Substitutions in a nanobody designed against an eL8-family protein

The target was a ribosomal protein eL8/eL30/eS12/Gadd45 domain-containing protein from the Terrabacteria group, represented by the sequence: MSIDKKDQILNLLGLATRARKIKTGEEIVISEMRRGNVKLVILSEDAAANVTKTIKNKCATYHVTLLTFATRFELGYAIGKESRVVLGIIDIGFSKKLKTMIHDFHEE

The starting nanobody, numbered sequentially along the chain, was: EVQLVESGGGLVQPGRSLTLSCAASGFTSSIDEMGWYRQAPGKQRELVAAILGEGIDYADSVKGRFTISRDNAKNSIYLQMNSLRPEDTALYYCAAFSRRSRSTYWGQGTQVTVSS

Computed backbone of the complex, before any changes:
């Protein structure tokens, strides 16, 4: 059931936020990627075309994994905000678990 | 059972207007965020307009032409689409997010076709 898996991923994002391991905002996340601090970027499925292009290009440039997941409402809710399009995960442990879970969610 | 039902789509000429409606039913509590999305063939679904708890967000491509509004008593939202362009042709979906259920609900979509 993909609903249960989505909730698990959103809960993990909440935990990562409380641990202060998430950066958000396009400009902030790009800056952190440039510094080598971002281990995973999560982009909402409803991001505008220009934001998607910019983030895709920057992730390629700085060799950071990019995954698409959830709506901006769902991502915002997970991290205690109304709406968020771009999340940067700065912790390798959270990043590895999120990658696995999001990959498994998309396969089902 | 939660349902979102869109209406108001159709075929119109460039420069004309349409109003889309979305009625939500089956919710046991208030819907927190609602919005309109669209998807053209072969493209990703994109946000058109959203009503957040503290504001309204529009895609750059529709600013100044489209207006979203909400009737909380009816759990309904509307999209007034003015100065329509062929690029606005898409299947338009209503979406609602409930914090209580932590779920996004989607309508089946209503087709808008802008062509001469």
């Amino acid at each position: 059931m993909s609903i249960d898996k989505k909730d698990q991923i959103l809960n993990l994002l909440g935990l990562a936020t409380r641990a202060r391991k998430i950066k958000t905002g396009e400009e902030i996340v790009i800056s952190e990627m440039r510094r080598g601090n971002v281990k995973l970027v999560i982009l909402s499925e409803d991001a505008a075309a220009n934001v998607t292009k910019t983030i895709k290009n920057k992730c390629a440039t700085y060799h950071v994994t990019l995954l698409t997941f959830a709506t901006r409402f769902e991502l915002g809710y997970a991290i205690g905000k109304e709406s968020r399009v771009v999340l940067g995960i700065i912790d390798i442990g959270f990043s590895k678990k999120l990658k696995t879970m999001i990959h498994d969610f998309h396969e089902e | 059972e939660v349902q979102l039902v869109e209406s108001g789509g159709g075929l119109v000429q460039p420069g004309r207007s349409l109003t889309l409606s979305c009625a939500a039913s089956g919710f046991t509590s208030s819907i927190d965020e609602m919005g309109w999305y669209r998807q053209a063939p072969g493209k990703q679904r994109e946000l058109v307009a959203a009503i957040l708890g503290e504001g309204i967000d529009y895609a750059d491509s529709v600013k100044g032409r489209f207006t979203i509004s909400r009737d909380n008593a009816k759990n309904s939202i509307y999209l007034q689409m003015n100065s329509l362009r062929p690029e606005d042709t898409a299947l338009y979906y209503c979406a609602a997010f409930s914090r209580r259920s932590r779920s996004t609900y989607w309508g089946q979509g209503t087709q808008v076709t802008v062509s001469s």

All structures and effects on binding were computed, not measured, and reflect how a predicted interface was judged.

For the first candidate, E54Y, the predicted outcome was a loss of affinity. Binder Glu54, in CDR2, had lain against target Glu82 and formed a backbone hydrogen bond with it. Tyrosine removed a pairing of like charges, yet the complex could not be modelled reliably, leaving the cause unclear. The starting design remained the template, the best design so far.

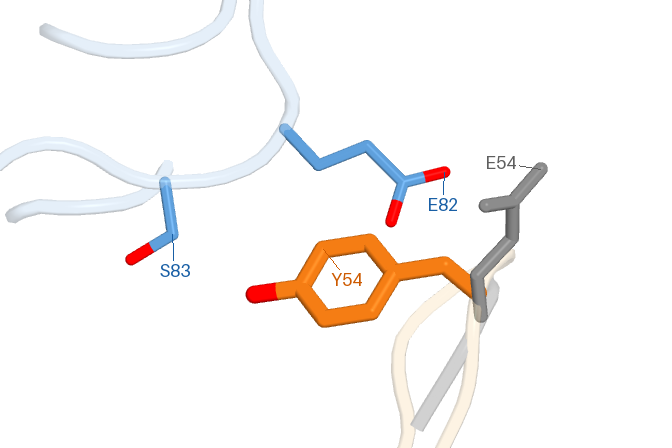
E54Y beside target Glu82 and Ser83, with the old side chain in gray, the new one in orange and target residues in blue. In every panel, a dashed line is a polar contact in that particular model; a bond that most other predictions lack is treated as absent in the text.

L52F/G53H likely left complex formation unaffected, according to the prediction. In CDR2, Leu52 had contacted target Phe73 and Ser83, whereas Phe52 met Phe73 and Glu82. His53 retained the backbone hydrogen bond to Glu82, and binder Arg99 gained a bond to the backbone of target Lys81. The added bulk seemed tolerated but was not adopted.

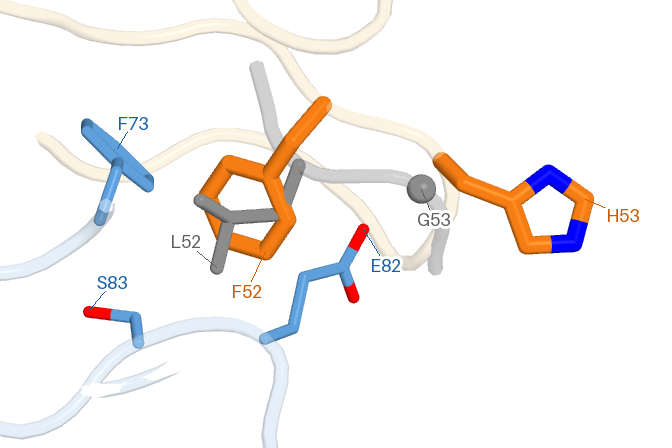
L52F/G53H with target Phe73, Glu82 and Ser83.

The model indicated that L52I/R99Y weakened the interface. The substitutions altered the leucine beside target Phe73 and Ser83 and the CDR3 arginine resting on target Tyr77. No dependable binding arrangement emerged, so neither could be singled out, and the template stood.

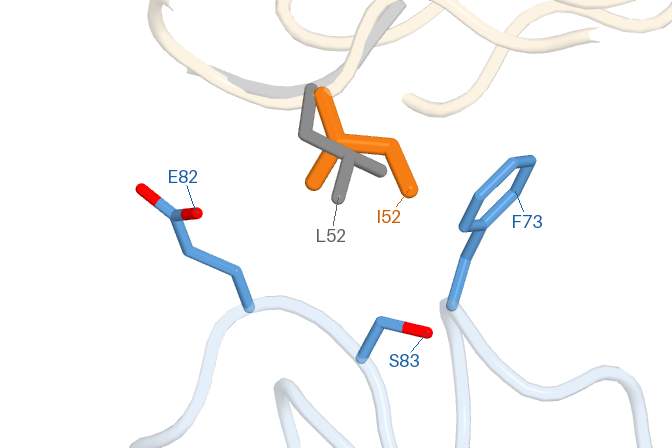
L52I with target Phe73, Glu82 and Ser83.

For E33L/L52I, essentially no change in affinity was predicted. In CDR1, Leu33 preserved the contact of Glu33 with target Phe73 without placing a negative charge near target Glu82. Ile52 lay against both residues, and framework Leu47 also reached Phe73. However, binder Gly53 lost its backbone bond to Glu82 and binder Arg102 its salt bridge to target Asp7. Gains and losses may have cancelled, and the template was retained.

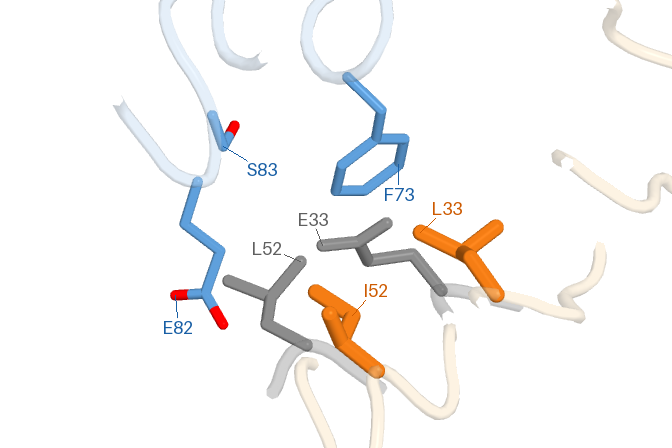
E33L/L52I with target Phe73, Glu82 and Ser83.

A50T was computed to strongly disfavor complex formation and was discarded. The methyl group of Ala50, in CDR2, had sat against target Phe73. Threonine is branched and more polar and may not have fitted beside that ring, although no reliable structure was available to show a clash.

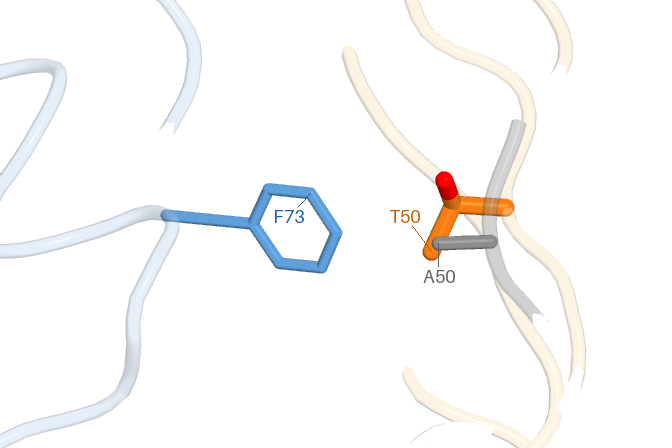
A50T with target Phe73.

In the model, R102S greatly weakened the interface. Arg102, in CDR3, had formed a salt bridge with target Asp7, hydrogen-bonded to Asn11 and rested on Tyr77. A short, neutral serine presumably could not span these helical residues, and the nanobody could no longer be placed with confidence. Arginine was kept.

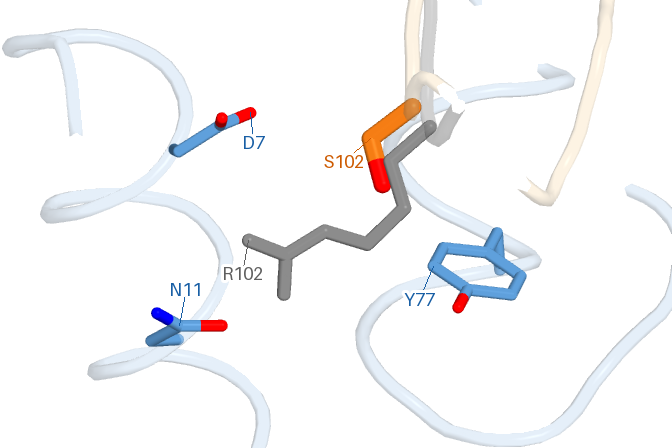
R102S with target Asp7, Asn11 and Tyr77.

The predicted outcome of E33A/L52S was a gain of affinity. Ala33 still contacted target Phe73 but carried no charge to repel Glu82, while Ser52 only grazed these two residues, giving up the leucine's packing. Binder Arg102 lost its salt bridge to target Asp7. Charge removal had also occurred in E33L/L52I without net benefit, so smaller side chains may have mattered, though neither substitution was tested alone. This candidate became the template.

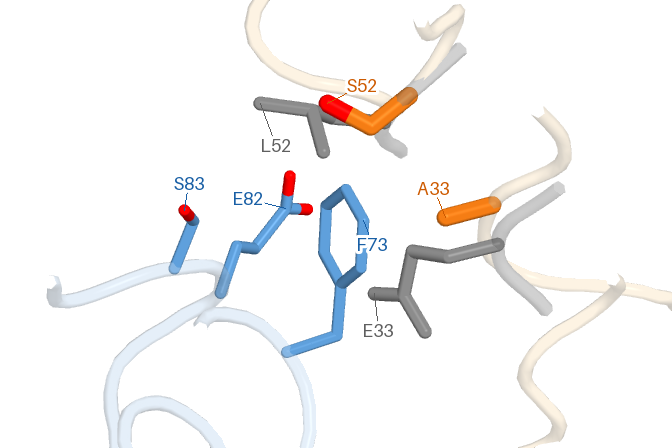
E33A/L52S with target Phe73, Glu82 and Ser83.

E54Y/T104R was expected to disfavor complex formation severely and was not carried forward. Binder Glu54 had made a backbone bond with target Glu82, and Thr104, in CDR3, a hydrogen bond with target Glu74. Arginine might in principle pair with that acid, but no trustworthy complex was obtained. E54Y had already fared poorly alone, while the share due to T104R remained unknown.

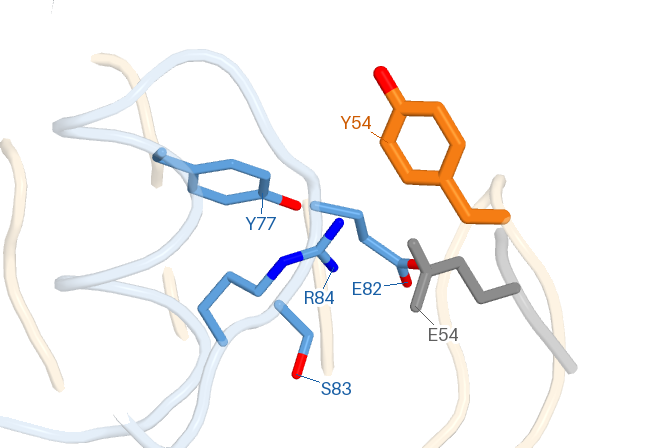
E54Y with target Tyr77, Glu82, Ser83 and Arg84.

Modelling suggested that S52D weakened the interface. Where serine had scarcely reached the target, aspartate pressed against target Glu82, and binder Gly53 and Glu54 both lost their backbone bonds to that residue. Repulsion between the carboxylates plausibly disturbed CDR2. Ser52 stayed in the template.

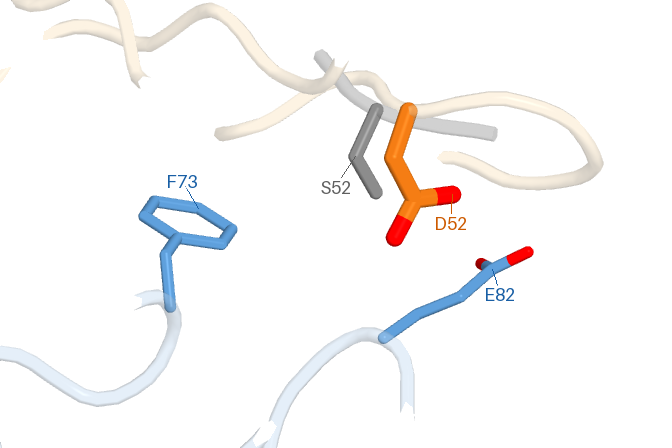
S52D with target Phe73 and Glu82.

With F97Y, predicted affinity was about the same. Either ring at this CDR3 position lay against target Phe73, Glu74 and Tyr77. Binder Asp32 gained a contact with Tyr77 as binder Arg102 lost one. The extra hydroxyl appeared to add little, and phenylalanine was retained.

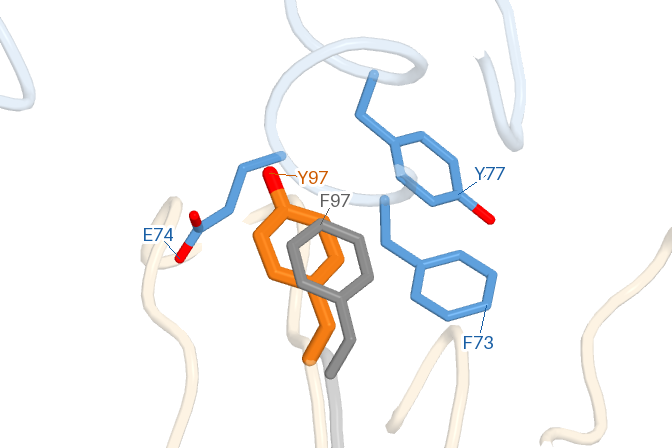
F97Y with target Phe73, Glu74 and Tyr77.

E54G/T104M likely favored complex formation, as computed. Gly54 removed an acid from beside target Glu82 and hardly contacted it, and the backbone bonds from binder positions 53 and 54 disappeared. Met104 exchanged the threonine's hydrogen bond for packing across target Thr71, Phe73 and Glu74. Reduced repulsion, the reach of a flexible nonpolar side chain, or both could have been responsible. Both substitutions entered the template.

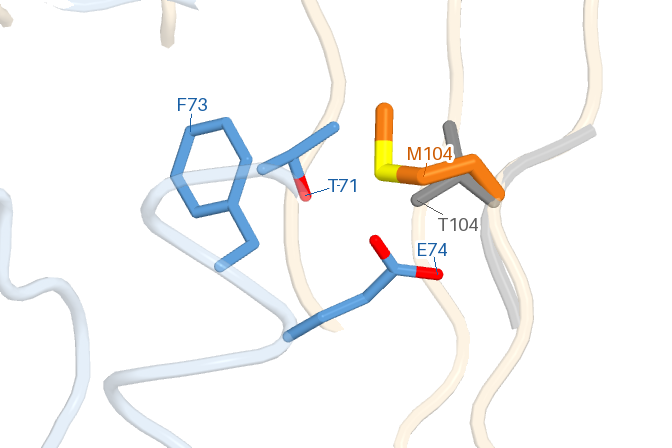
T104M with target Thr71, Phe73 and Glu74.

According to the model, F97H/R102Y weakened the interface. His97 kept target Phe73 and Tyr77 but lost Glu74. Tyr102 preserved the arginine's contacts with target Asn11 and Tyr77 and also lay against Asp7 and Leu10. Binder Ser103 and Met104 gained hydrogen bonds, and Arg99 traded its packing on Tyr77 for a backbone bond. These contacts did not readily explain the decline, though a more polar ring at 97 or the missing charge at 102 may have contributed. The template was unchanged.

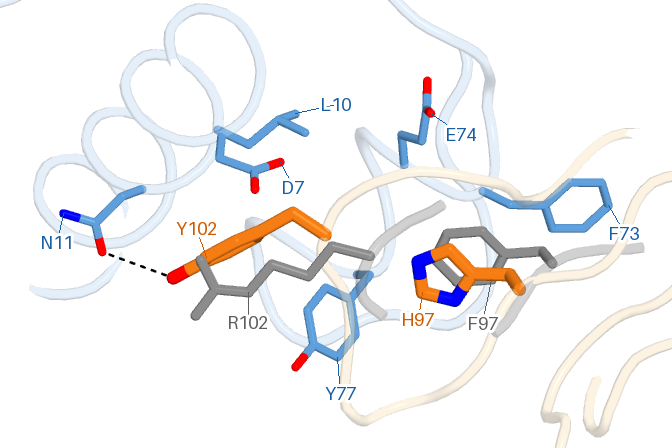
F97H/R102Y with target Asp7, Leu10, Asn11, Phe73, Glu74 and Tyr77.

For D32Y/S52Y, the prediction was no appreciable change in affinity. Asp32, in CDR1, had made no steady contact, whereas Tyr32 reached target Glu82. Tyr52 met target Phe73 and Ser83, where serine had only brushed Glu82, and binder Gly54 gained a backbone bond to Glu82. Additional contact here again brought no evident advantage, and the pair was set aside.

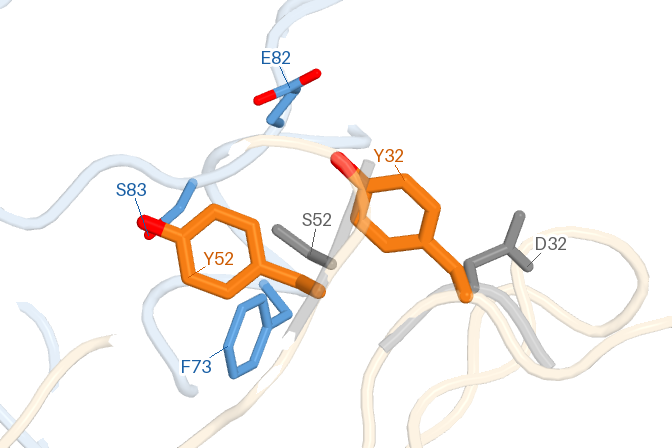
D32Y/S52Y with target Phe73, Glu82 and Ser83.

A33Y/R99F was predicted to disfavor complex formation. Tyr33 kept the alanine's contact with target Phe73 and extended to Glu82, hydrogen-bonding to its backbone. Phe99 rested on target Tyr77, as arginine had, and added a backbone bond. The contacts alone offered no explanation; bulk at 33 or loss of positive charge at 99 was a possible cause. Neither substitution was kept.

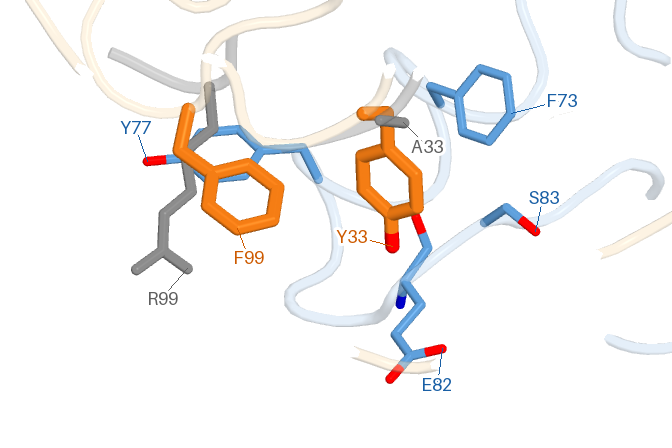
A33Y/R99F with target Phe73, Tyr77, Glu82 and Ser83.

The model showed F97I/R102L weakening the interface. The nanobody adopted a different pose, with Ile97 against target Leu12, Leu15 and Phe94, and Leu102 against target Gly93 and Phe94. Without the aromatic ring beside Phe73 and the arginine's bond to Asn11, CDR3 may have lost its preference for the original site. The template stood.

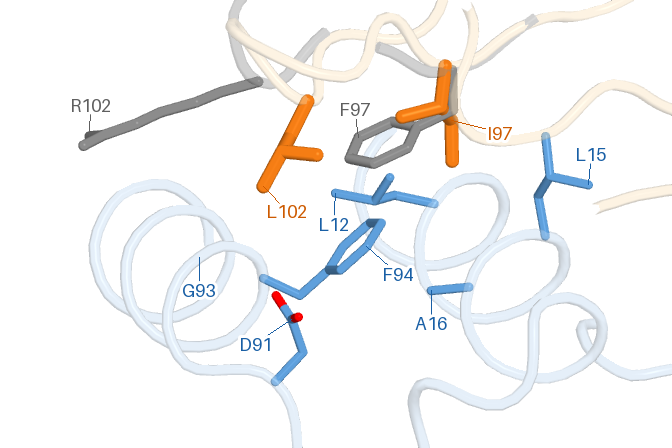
F97I/R102L, with the old binder overlaid on the new pose, near target Leu12, Leu15, Ala16, Asp91, Gly93 and Phe94.

For D32A, the predicted outcome was a gain of affinity. Neither side chain at this CDR1 position contacted the target steadily, although binder Met104 gained a backbone hydrogen bond to target Glu74. The effect was presumably indirect. Removing an acid near an acidic surface may have helped, but D32Y/S52Y had also done so without net gain. D32A was adopted.

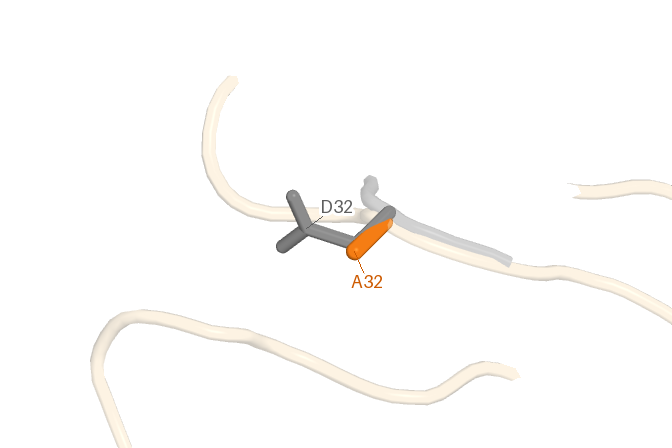
D32A, with no target residue close enough to be drawn.

The best design thus carried D32A/E33A/L52S/E54G/T104M. Its interface was modelled with confidence, and it was predicted to bind far better than the starting nanobody. Its sequence was: EVQLVESGGGLVQPGRSLTLSCAASGFTSSIAAMGWYRQAPGKQRELVAAISGGGIDYADSVKGRFTISRDNAKNSIYLQMNSLRPEDTALYYCAAFSRRSRSMYWGQGTQVTVSS

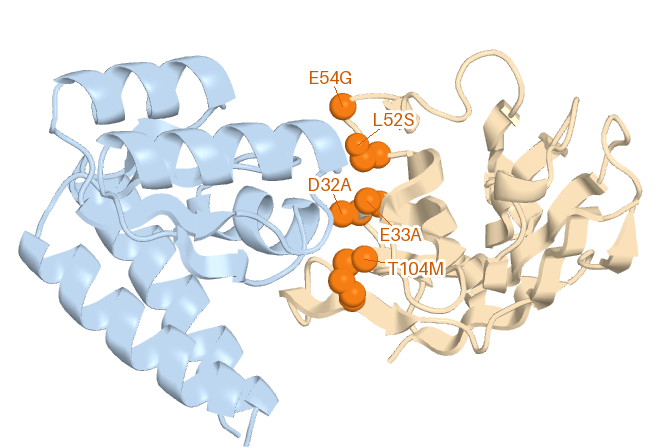
The final complex, with the target in pale blue, the binder in pale orange and side chains differing from the start as orange spheres.

Overall, the predictions favored a nonpolar surround for target Phe73: small side chains at binder positions 33 and 50, phenylalanine or tyrosine at 97, and methionine at 104, though the last was tested only alongside E54G. They also favored keeping Arg99 against target Tyr77 and, especially, Arg102, which engaged Asp7, Asn11 and Tyr77 in the final complex. The remaining contacts were never varied: framework Tyr37 hydrogen-bonded to target Asp46, while binder Leu47 lay against target Arg72 and binder Asp57 formed a salt bridge with it.

On the side facing target Glu82, the predictions favored small, uncharged residues at binder positions 32, 33, 52 and 54, and aromatic bulk at 32 or 52 was merely tolerated. They argued against aspartate at 52, tyrosine at 54, threonine at 50 and replacement of Arg102, and they did not reward extra contacts for their own sake.